# A nanobody against a Thermoleophilia monooxygenase

A phenylalanine on a beta strand is the only aromatic residue at this site, which also spans helices and a proline-containing loop. The target is an antibiotic biosynthesis monooxygenase from Thermoleophilia, possibly a single domain of it. All structures and binding effects here come from computation, and none is measured.

Target: MAETVVVAVFNTKEGKEEALAEGLRNATEQTHKEEGCLLYALHRDVQEPTRFALIERWRSREDLDAHLQQPYITALGEIAGEILADPPQVHIMEPAPAGDAAKGALSGS

Starting nanobody (VHH): QVQLVETGGGLVQPGGSLRLSCTASGFTLHKQVNTWYRQAPGKQRELVAVINPKGDKTNYTDSVRGRFTISRDNTKNMVYLQMNSLKPEDTAVYYCNVFYPGSWGQGTQVTVSS

The two are predicted to dock like this:
Amino acid sequence: MAETVVVAVFNTKEGKEEALAEGLRNATEQTHKEEGCLLYALHRDVQEPTRFALIERWRSREDLDAHLQQPYITALGEIAGEILADPPQVHIMEPAPAGDAAKGALSGS
Amino acid sequence: QVQLVETGGGLVQPGGSLRLSCTASGFTLHKQVNTWYRQAPGKQRELVAVINPKGDKTNYTDSVRGRFTISRDNTKNMVYLQMNSLKPEDTAVYYCNVFYPGSWGQGTQVTVSS
């Protein structure tokens, strides 16, 4: 049983930064209630205010797939064209451990 | 491995119509939000249309609203973009994409003649 890691990058249209921030905060709050969600961490780029990132850990790929069908996630996808400049860049990954185990792991474990 | 294939592009006169199709192999489209994007030469890729998994909610970028219609046939695992009243500004390579994960295919060229 292998954890699934996701890195997702969002780039908004100019002026839509707070709309995306609000949508992602709501999605984050709901996602933290999902049993399969081990980490769901929202970040803002320090130099590019239109760029946001999610760093996620999921108990399984099946839990990630179930997450993607949740109403609060599909609602974000439905409004993405008004908010995002580009499609989200989503990378589904597995851990590739190296170095010190504590420093090489995502938090919470 | 997700493979997305776009078809239906071509050369058309201003005012004409085209219907683009998106299919997937190794993946089921009906579980995902699906989108069409386009990229004109020298420009960034832009969102064109989006459709929810059920197919009953859609949205469009302003420049195509009223002219383009996104639809899906989940029994055939297909998503479509009907493009009417085409303008030279619609000339681009058109891509379909799933919201998650974001995979890109080769795209299909649409050229509105001048």
């Amino acid at each position: 049983m292998a954890e699934t890691v996701v890195v997702a990058v969002f780039n908004t249209k100019e002026g839509k930064e707070e709309a995306l921030a609000e949508g992602l905060r709501n999605a984050t709050e709901q996602t933290h209630k999902e049993e399969g969600c081990l980490l769901y961490a929202l970040h803002r780029d320090v130099q590019e205010p239109t760029r946001f990132a999610l760093i996620e850990r999921w108990r399984s790929r099946e839990d990630l797939d179930a997450h993607l069908q949740q109403p609060y996630i599909t609602a974000l996808g439905e409004i993405a064209g008004e908010i995002l400049a580009d499609p989200p860049q989503v990378h589904i990954m597995e851990p590739a451990p190296a170095g010190d185990a504590a420093k090489g792991a995502l938090s919470g474990s | 491995q997700v493979q997305l294939v776009e078809t239906g592009g071509g050369l058309v006169q201003p005012g004409g119509s085209l219907r683009l199709s998106c299919t997937a192999s190794g993946f089921t489209l009906h579980k995902q939000v699906n989108t069409w994007y386009r990229q004109a030469p020298g420009k960034q890729r832009e969102l064109v249309a989006v459709i929810n998994p059920k197919g009953d909610k859609t949205n469009y970028t302003d420049s195509v609203r009223g002219r383009f219609t996104i639809s899906r046939d989940n029994t055939k695992n297909m998503v479509y973009l009907q493009m009417n009243s085409l303008k030279p500004e619609d000339t681009a390579v058109y891509y379909c994409n799933v919201f998650y994960p974001g995979s890109w295919g080769q795209g299909t060229q649409v050229t509105v003649s001048s």

Numbering is sequential along each chain and follows no antibody scheme. Mutations are always in the nanobody, and each variant is built on and compared with the running best.

## Y100L/P101V

Both positions lie in CDR3. Their original contacts are unknown because the starting design has no reliable pose. The variant scores far above the start and becomes the running best. L100 packs against target F10 and P88, while V101 grazes target L68, V90 and I92. Aliphatic side chains plausibly suit this nonpolar patch, though neither mutation can be credited alone.

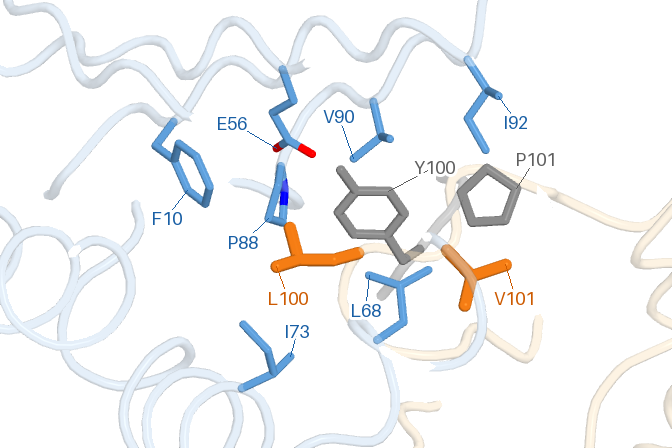
Y100L/P101V near target F10, L68, P88, V90 and I92, with old side chains gray, new ones orange and target residues blue. The close-ups each come from a single predicted structure, whose polar contacts are dashed; the discussion ignores those that don't recur across predictions.

## F27L/F99Y

F27 in CDR1 has no consistent contact, whereas F99 in CDR3 rests on target I73, L76, G77 and P88. Predicted affinity falls. L27 remains unengaged and Y99 keeps the same partners, but nanobody K57 loses its salt bridge to target E78. The added hydroxyl may fit poorly in these nonpolar surroundings.

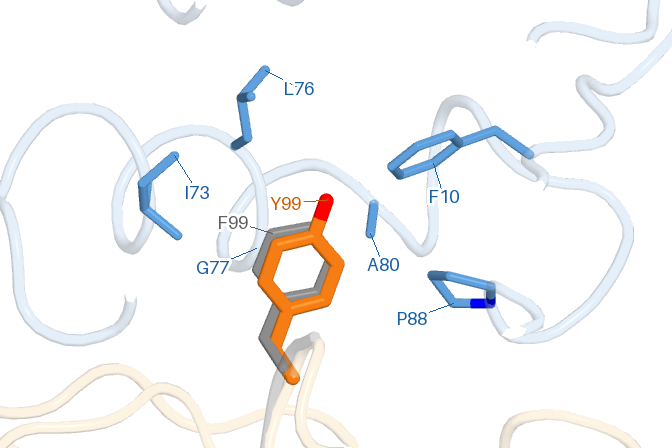
F99Y beside target I73, L76, G77 and P88.

## Q32S/F99S

Q32 in CDR1 hydrogen-bonds to target T74 and the backbone of L68, and F99 covers the patch around target L76. The calculation strongly disfavors the pair, and no dependable pose emerges. Serine is probably too small to replace the ring's packing, and may also fall short of the glutamine's partners.

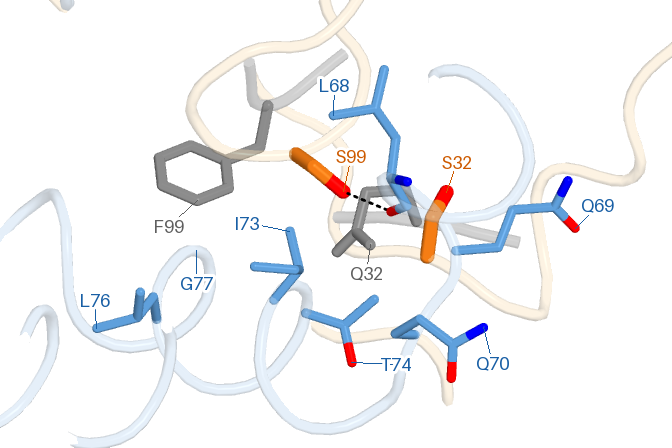
Q32S/F99S with target L68, I73, T74 and L76.

## K31T/V33Y

In CDR1, K31 lies against target Q69, and V33 against target T74 and G77. The modelled interaction gets weaker. T31 retains Q69, but Y33 trades T74 for E78, and framework W104 loses target P87. The bulky tyrosine may push the nanobody slightly out of place.

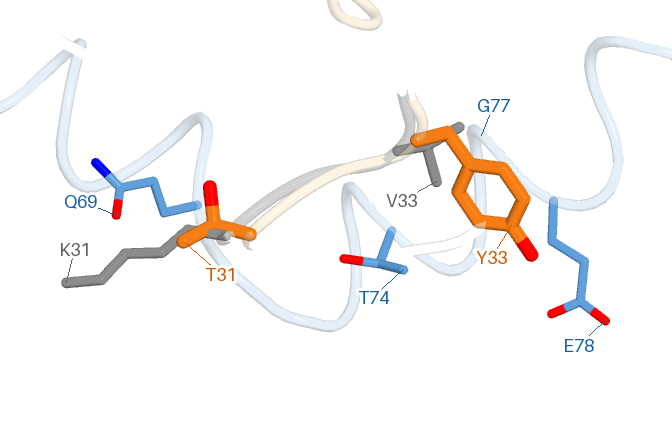
K31T/V33Y with target Q69, T74, G77 and E78.

## F99N/G102V

F99 contacts target I73, L76, G77 and P88, while G102 in CDR3 only brushes target V90. This variant scores far below the running best and cannot be placed with confidence. A small amide likely substitutes poorly for the ring, and valine could restrict the loop.

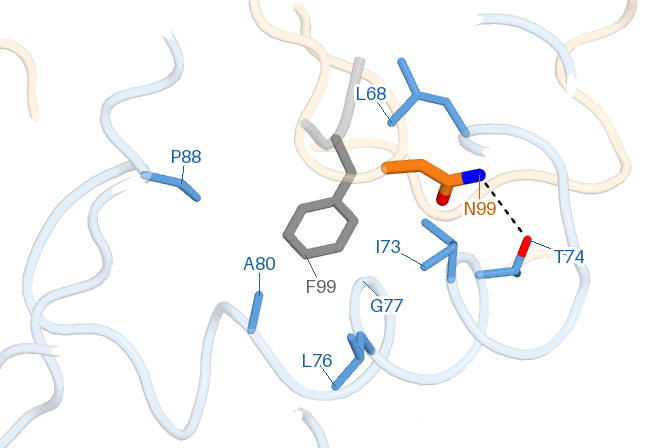
F99N near target I73, L76, G77 and P88.

## F99M/L100Q

These CDR3 neighbors share target P88, with F99 also reaching the helix and L100 reaching target F10. Predicted affinity drops sharply, and the pose becomes uncertain. Methionine is hydrophobic but lacks a flat face, and glutamine brings polarity to a greasy spot. Either could be responsible.

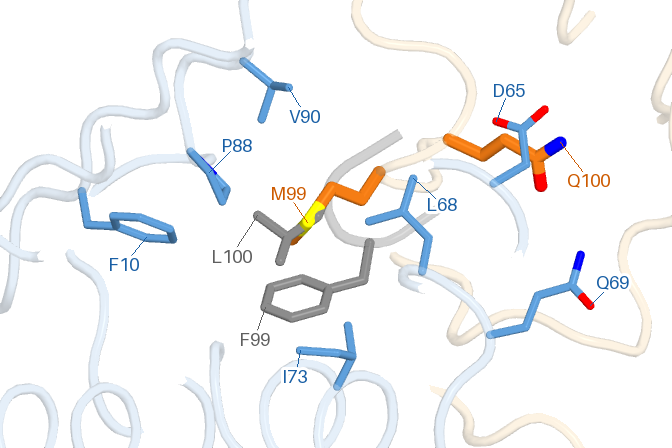
F99M/L100Q with target F10, L68, I73 and P88.

## F99Q/G102A

The mutations replace the ring that meets target I73, L76, G77 and P88, and the glycine at the edge of target V90. The result is heavily disfavored by the calculation, with no settled pose. Burying an amide in place of the ring is a likely cost, though alanine may contribute.

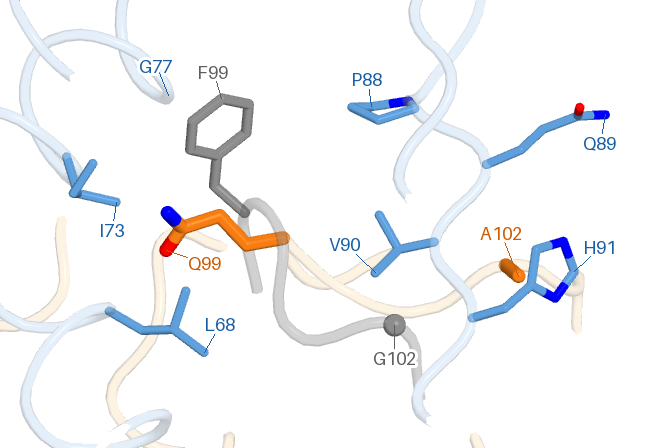
F99Q/G102A with target I73, G77, P88 and V90.

## F99M/L100K

F99 and L100 together cover the nonpolar surface from target F10 to L76. The modelled interaction becomes much weaker and yields no trustworthy pose. Lysine would bring a charge against F10 and P88, which is probably costly, but the accompanying methionine prevents a separate judgment.

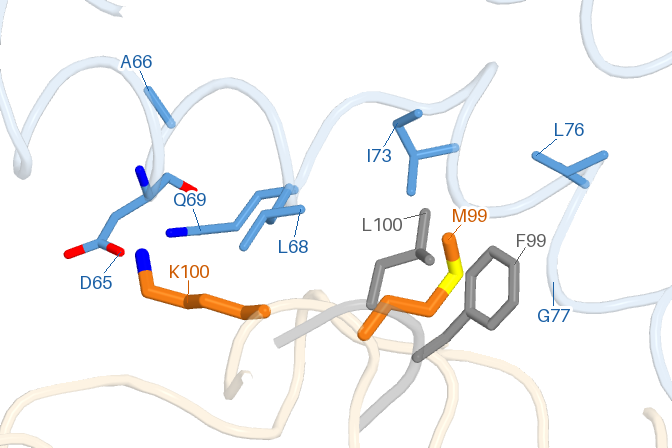
F99M/L100K laid onto the earlier design's pose, near target D65, L68, I73 and L76.

## F27M/F99H

F27 makes no lasting contact, while F99 packs between the target's helix and P88. The pair scores far lower, leaving the pose unresolved. Histidine keeps a ring, but a smaller and more polar one, so aromaticity alone may not be enough at position 99.

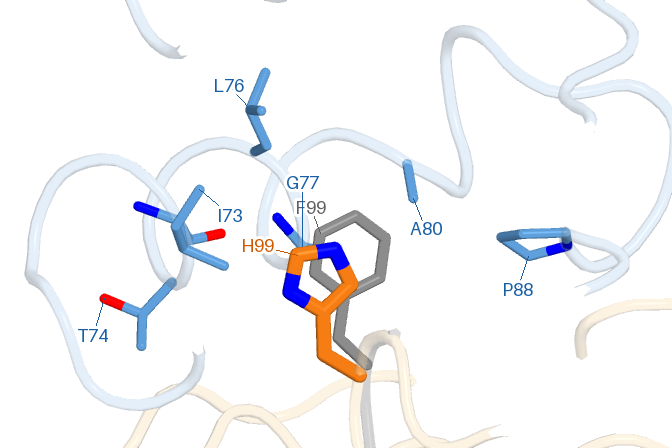
F99H beside target I73, L76, G77 and P88.

## G26S/G102K

G26 in CDR1 has no steady partner, and G102 skims target V90. Predicted affinity falls. S26 stays unengaged, while K102 packs on V90 and hydrogen-bonds to target H91. These gains do not explain the decline, which might reflect lost glycine flexibility.

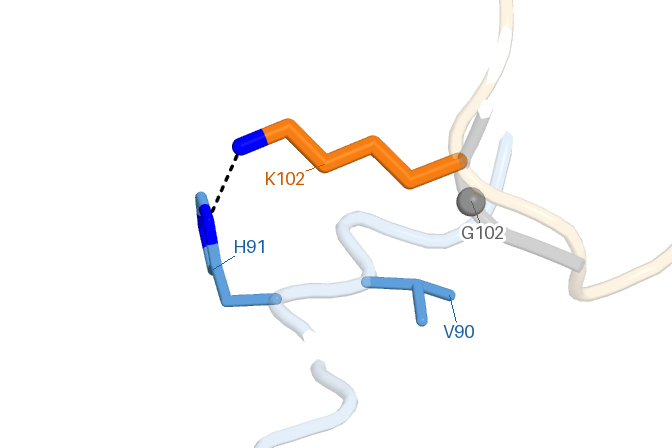
G102K with target V90 and H91.

## Q32L/N52L

Q32 hydrogen-bonds to target T74 and the L68 backbone, and N52 in CDR2 leans on target E78. The calculation favors this variant, which becomes the running best. L32 packs against target L68 and Q69, and L52 stays on E78, although F99 loses target I73. Nonpolar packing, including against the carbon portions of glutamine and glutamate, apparently outweighs the lost hydrogen bonds.

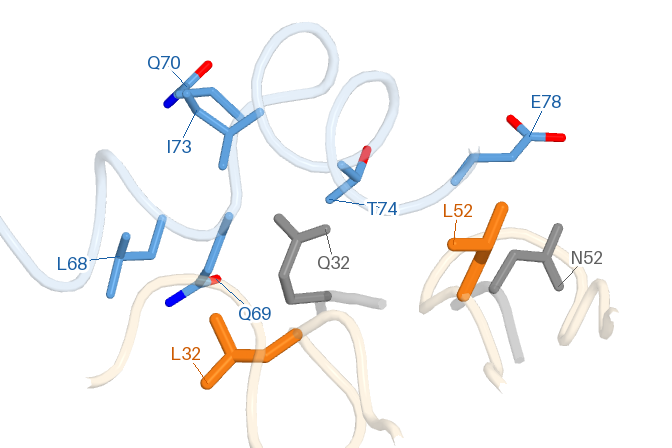
Q32L/N52L with target L68, Q69, T74 and E78.

## F99N/G102L

F99 now sits on target L76, G77, A80 and P88, with G102 still just touching target V90. The variant scores far below the running best, and its pose shifts. N99 hydrogen-bonds to target T74 and the L68 backbone, L102 meets L68, and nanobody V2 and F27 reach target D65 and Q69, respectively. However, K31, L32 and V33 each lose a helix contact. The new polar bonds seem a poor trade for the original packing.

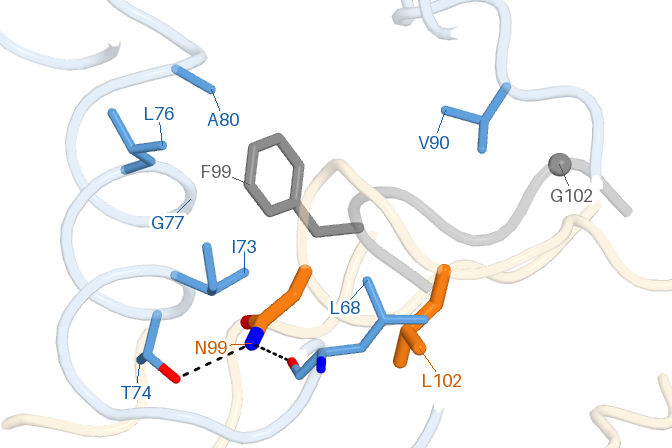
F99N/G102L with target L68, I73, T74, L76 and V90.

## L32I/L52S

L32 packs on target L68 and Q69, and L52 on target E78. The modelled interaction weakens greatly. In a shifted pose, I32 and S52 only graze L68 and E78, and K31 and V33 lose helix contacts. Isoleucine's branching near the backbone and serine's small size could both loosen the fit.

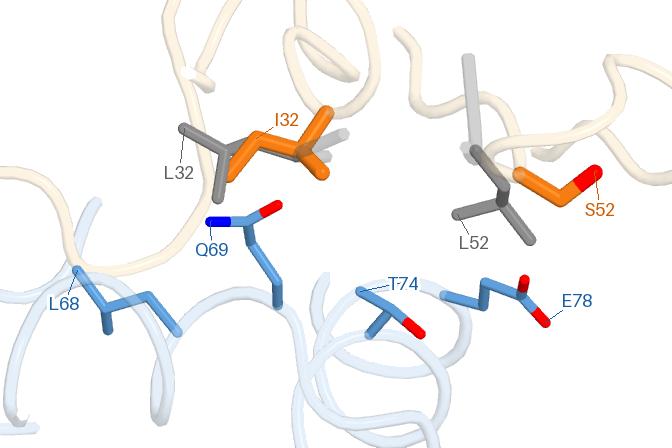
L32I/L52S with target L68, Q69, T74 and E78.

## L52S/G102A

L52 rests on target E78, and G102 lightly touches target V90. Predicted affinity falls steeply. The pose moves, with S52 and nanobody V50 on E78 and A102 on V90. Both variants carrying L52S shift, which suggests that leucine helps seat CDR2, though the mutation is never tested alone.

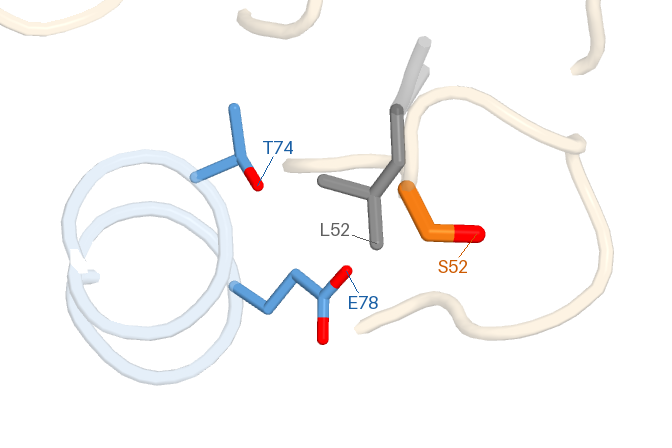
L52S beside target T74 and E78.

## L32E/V50I

L32 contacts target L68 and Q69, while V50 in CDR2 brushes target G77. The calculation disfavors the pair. E32 hydrogen-bonds to Q69 but gives up L68, and I50 merely skims target G77, E78 and G81. The hydrogen bond probably fails to repay the loss of hydrophobic contact.

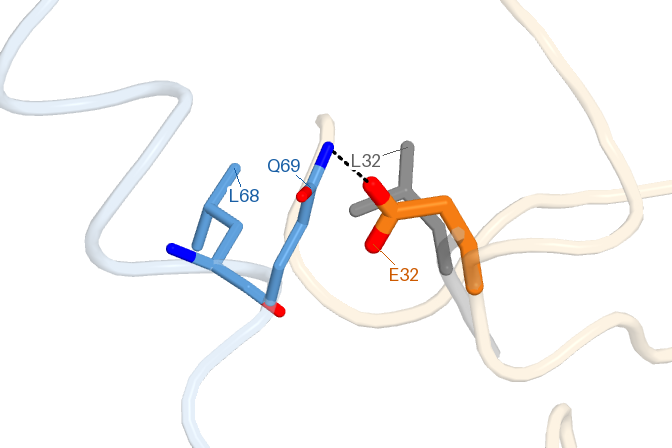
L32E with target L68 and Q69.

## G55T/N59L

Neither of these CDR2 residues touches the target consistently. The modelled interaction gets stronger, and the variant is carried forward as the running best. T55 remains unengaged, but L59 packs on target E78, and both F99 and L100 gain target I73. The added leucine contact may help, although an indirect effect of T55 is possible.

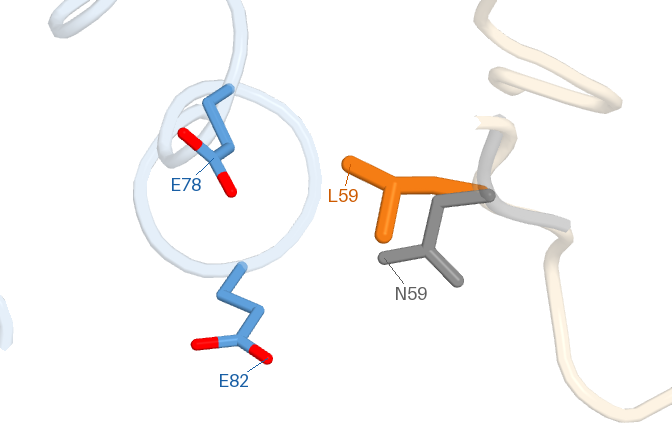
N59L near target E78 and E82.

## F27M/L32F

F27 now brushes target R61, D65 and L68, and L32 lies on target L68 and Q69. The variant scores above the running best and replaces it. M27 has no steady contact, while F32 keeps both partners. Nanobody K57 gains packing on target E78, and L100 exchanges target I73 for L68. The broader ring may cover the helix better, but its effect cannot be separated from that of M27.

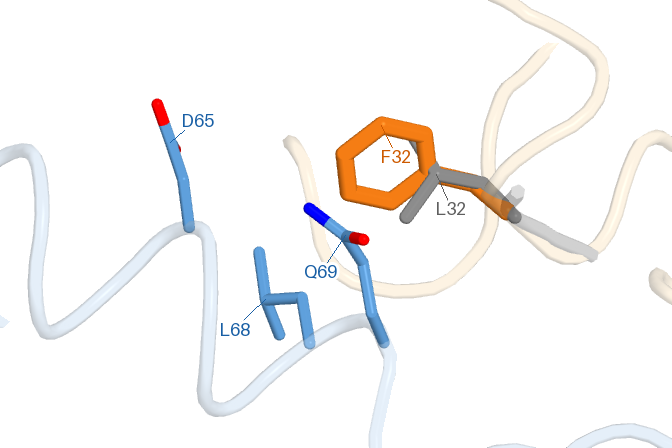
L32F with target D65, L68 and Q69.

## The resulting design

The overall best carries F27M/Q32F/N52L/G55T/N59L/Y100L/P101V. It scores far above the start and has a confidently predicted interface.

Final sequence: QVQLVETGGGLVQPGGSLRLSCTASGMTLHKFVNTWYRQAPGKQRELVAVILPKTDKTLYTDSVRGRFTISRDNTKNMVYLQMNSLKPEDTAVYYCNVFLVGSWGQGTQVTVSS

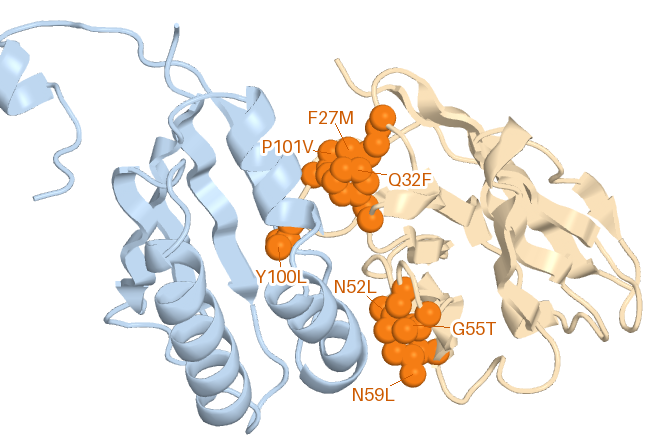
The final complex, with the target pale blue, the nanobody pale orange and side chains that differ from the start as orange spheres.

## What this target wants

The predictions favor a hydrophobic CDR3 center, with F99 on target I73, L76, G77, A80 and P88, and L100 on target F10, L68 and P88. Every variant replacing F99 scores lower, although each also carries a second mutation.

Along the helices, they favor leucine or phenylalanine at nanobody position 32 against target L68 and Q69, flanked by K31 on Q69 and a compact V33 on T74. Target E78 suits packing from L52 and L59 together with a salt bridge from K57. Nanobody P53 adds contact with T74, and framework Y37, R45 and W104 cover target P87.

The calculations disfavor variants with polar residues at 99 or 100, serine at 52, tyrosine at 33, or any tested replacement of G102. Here they generally favor preserving nonpolar packing over adding hydrogen bonds.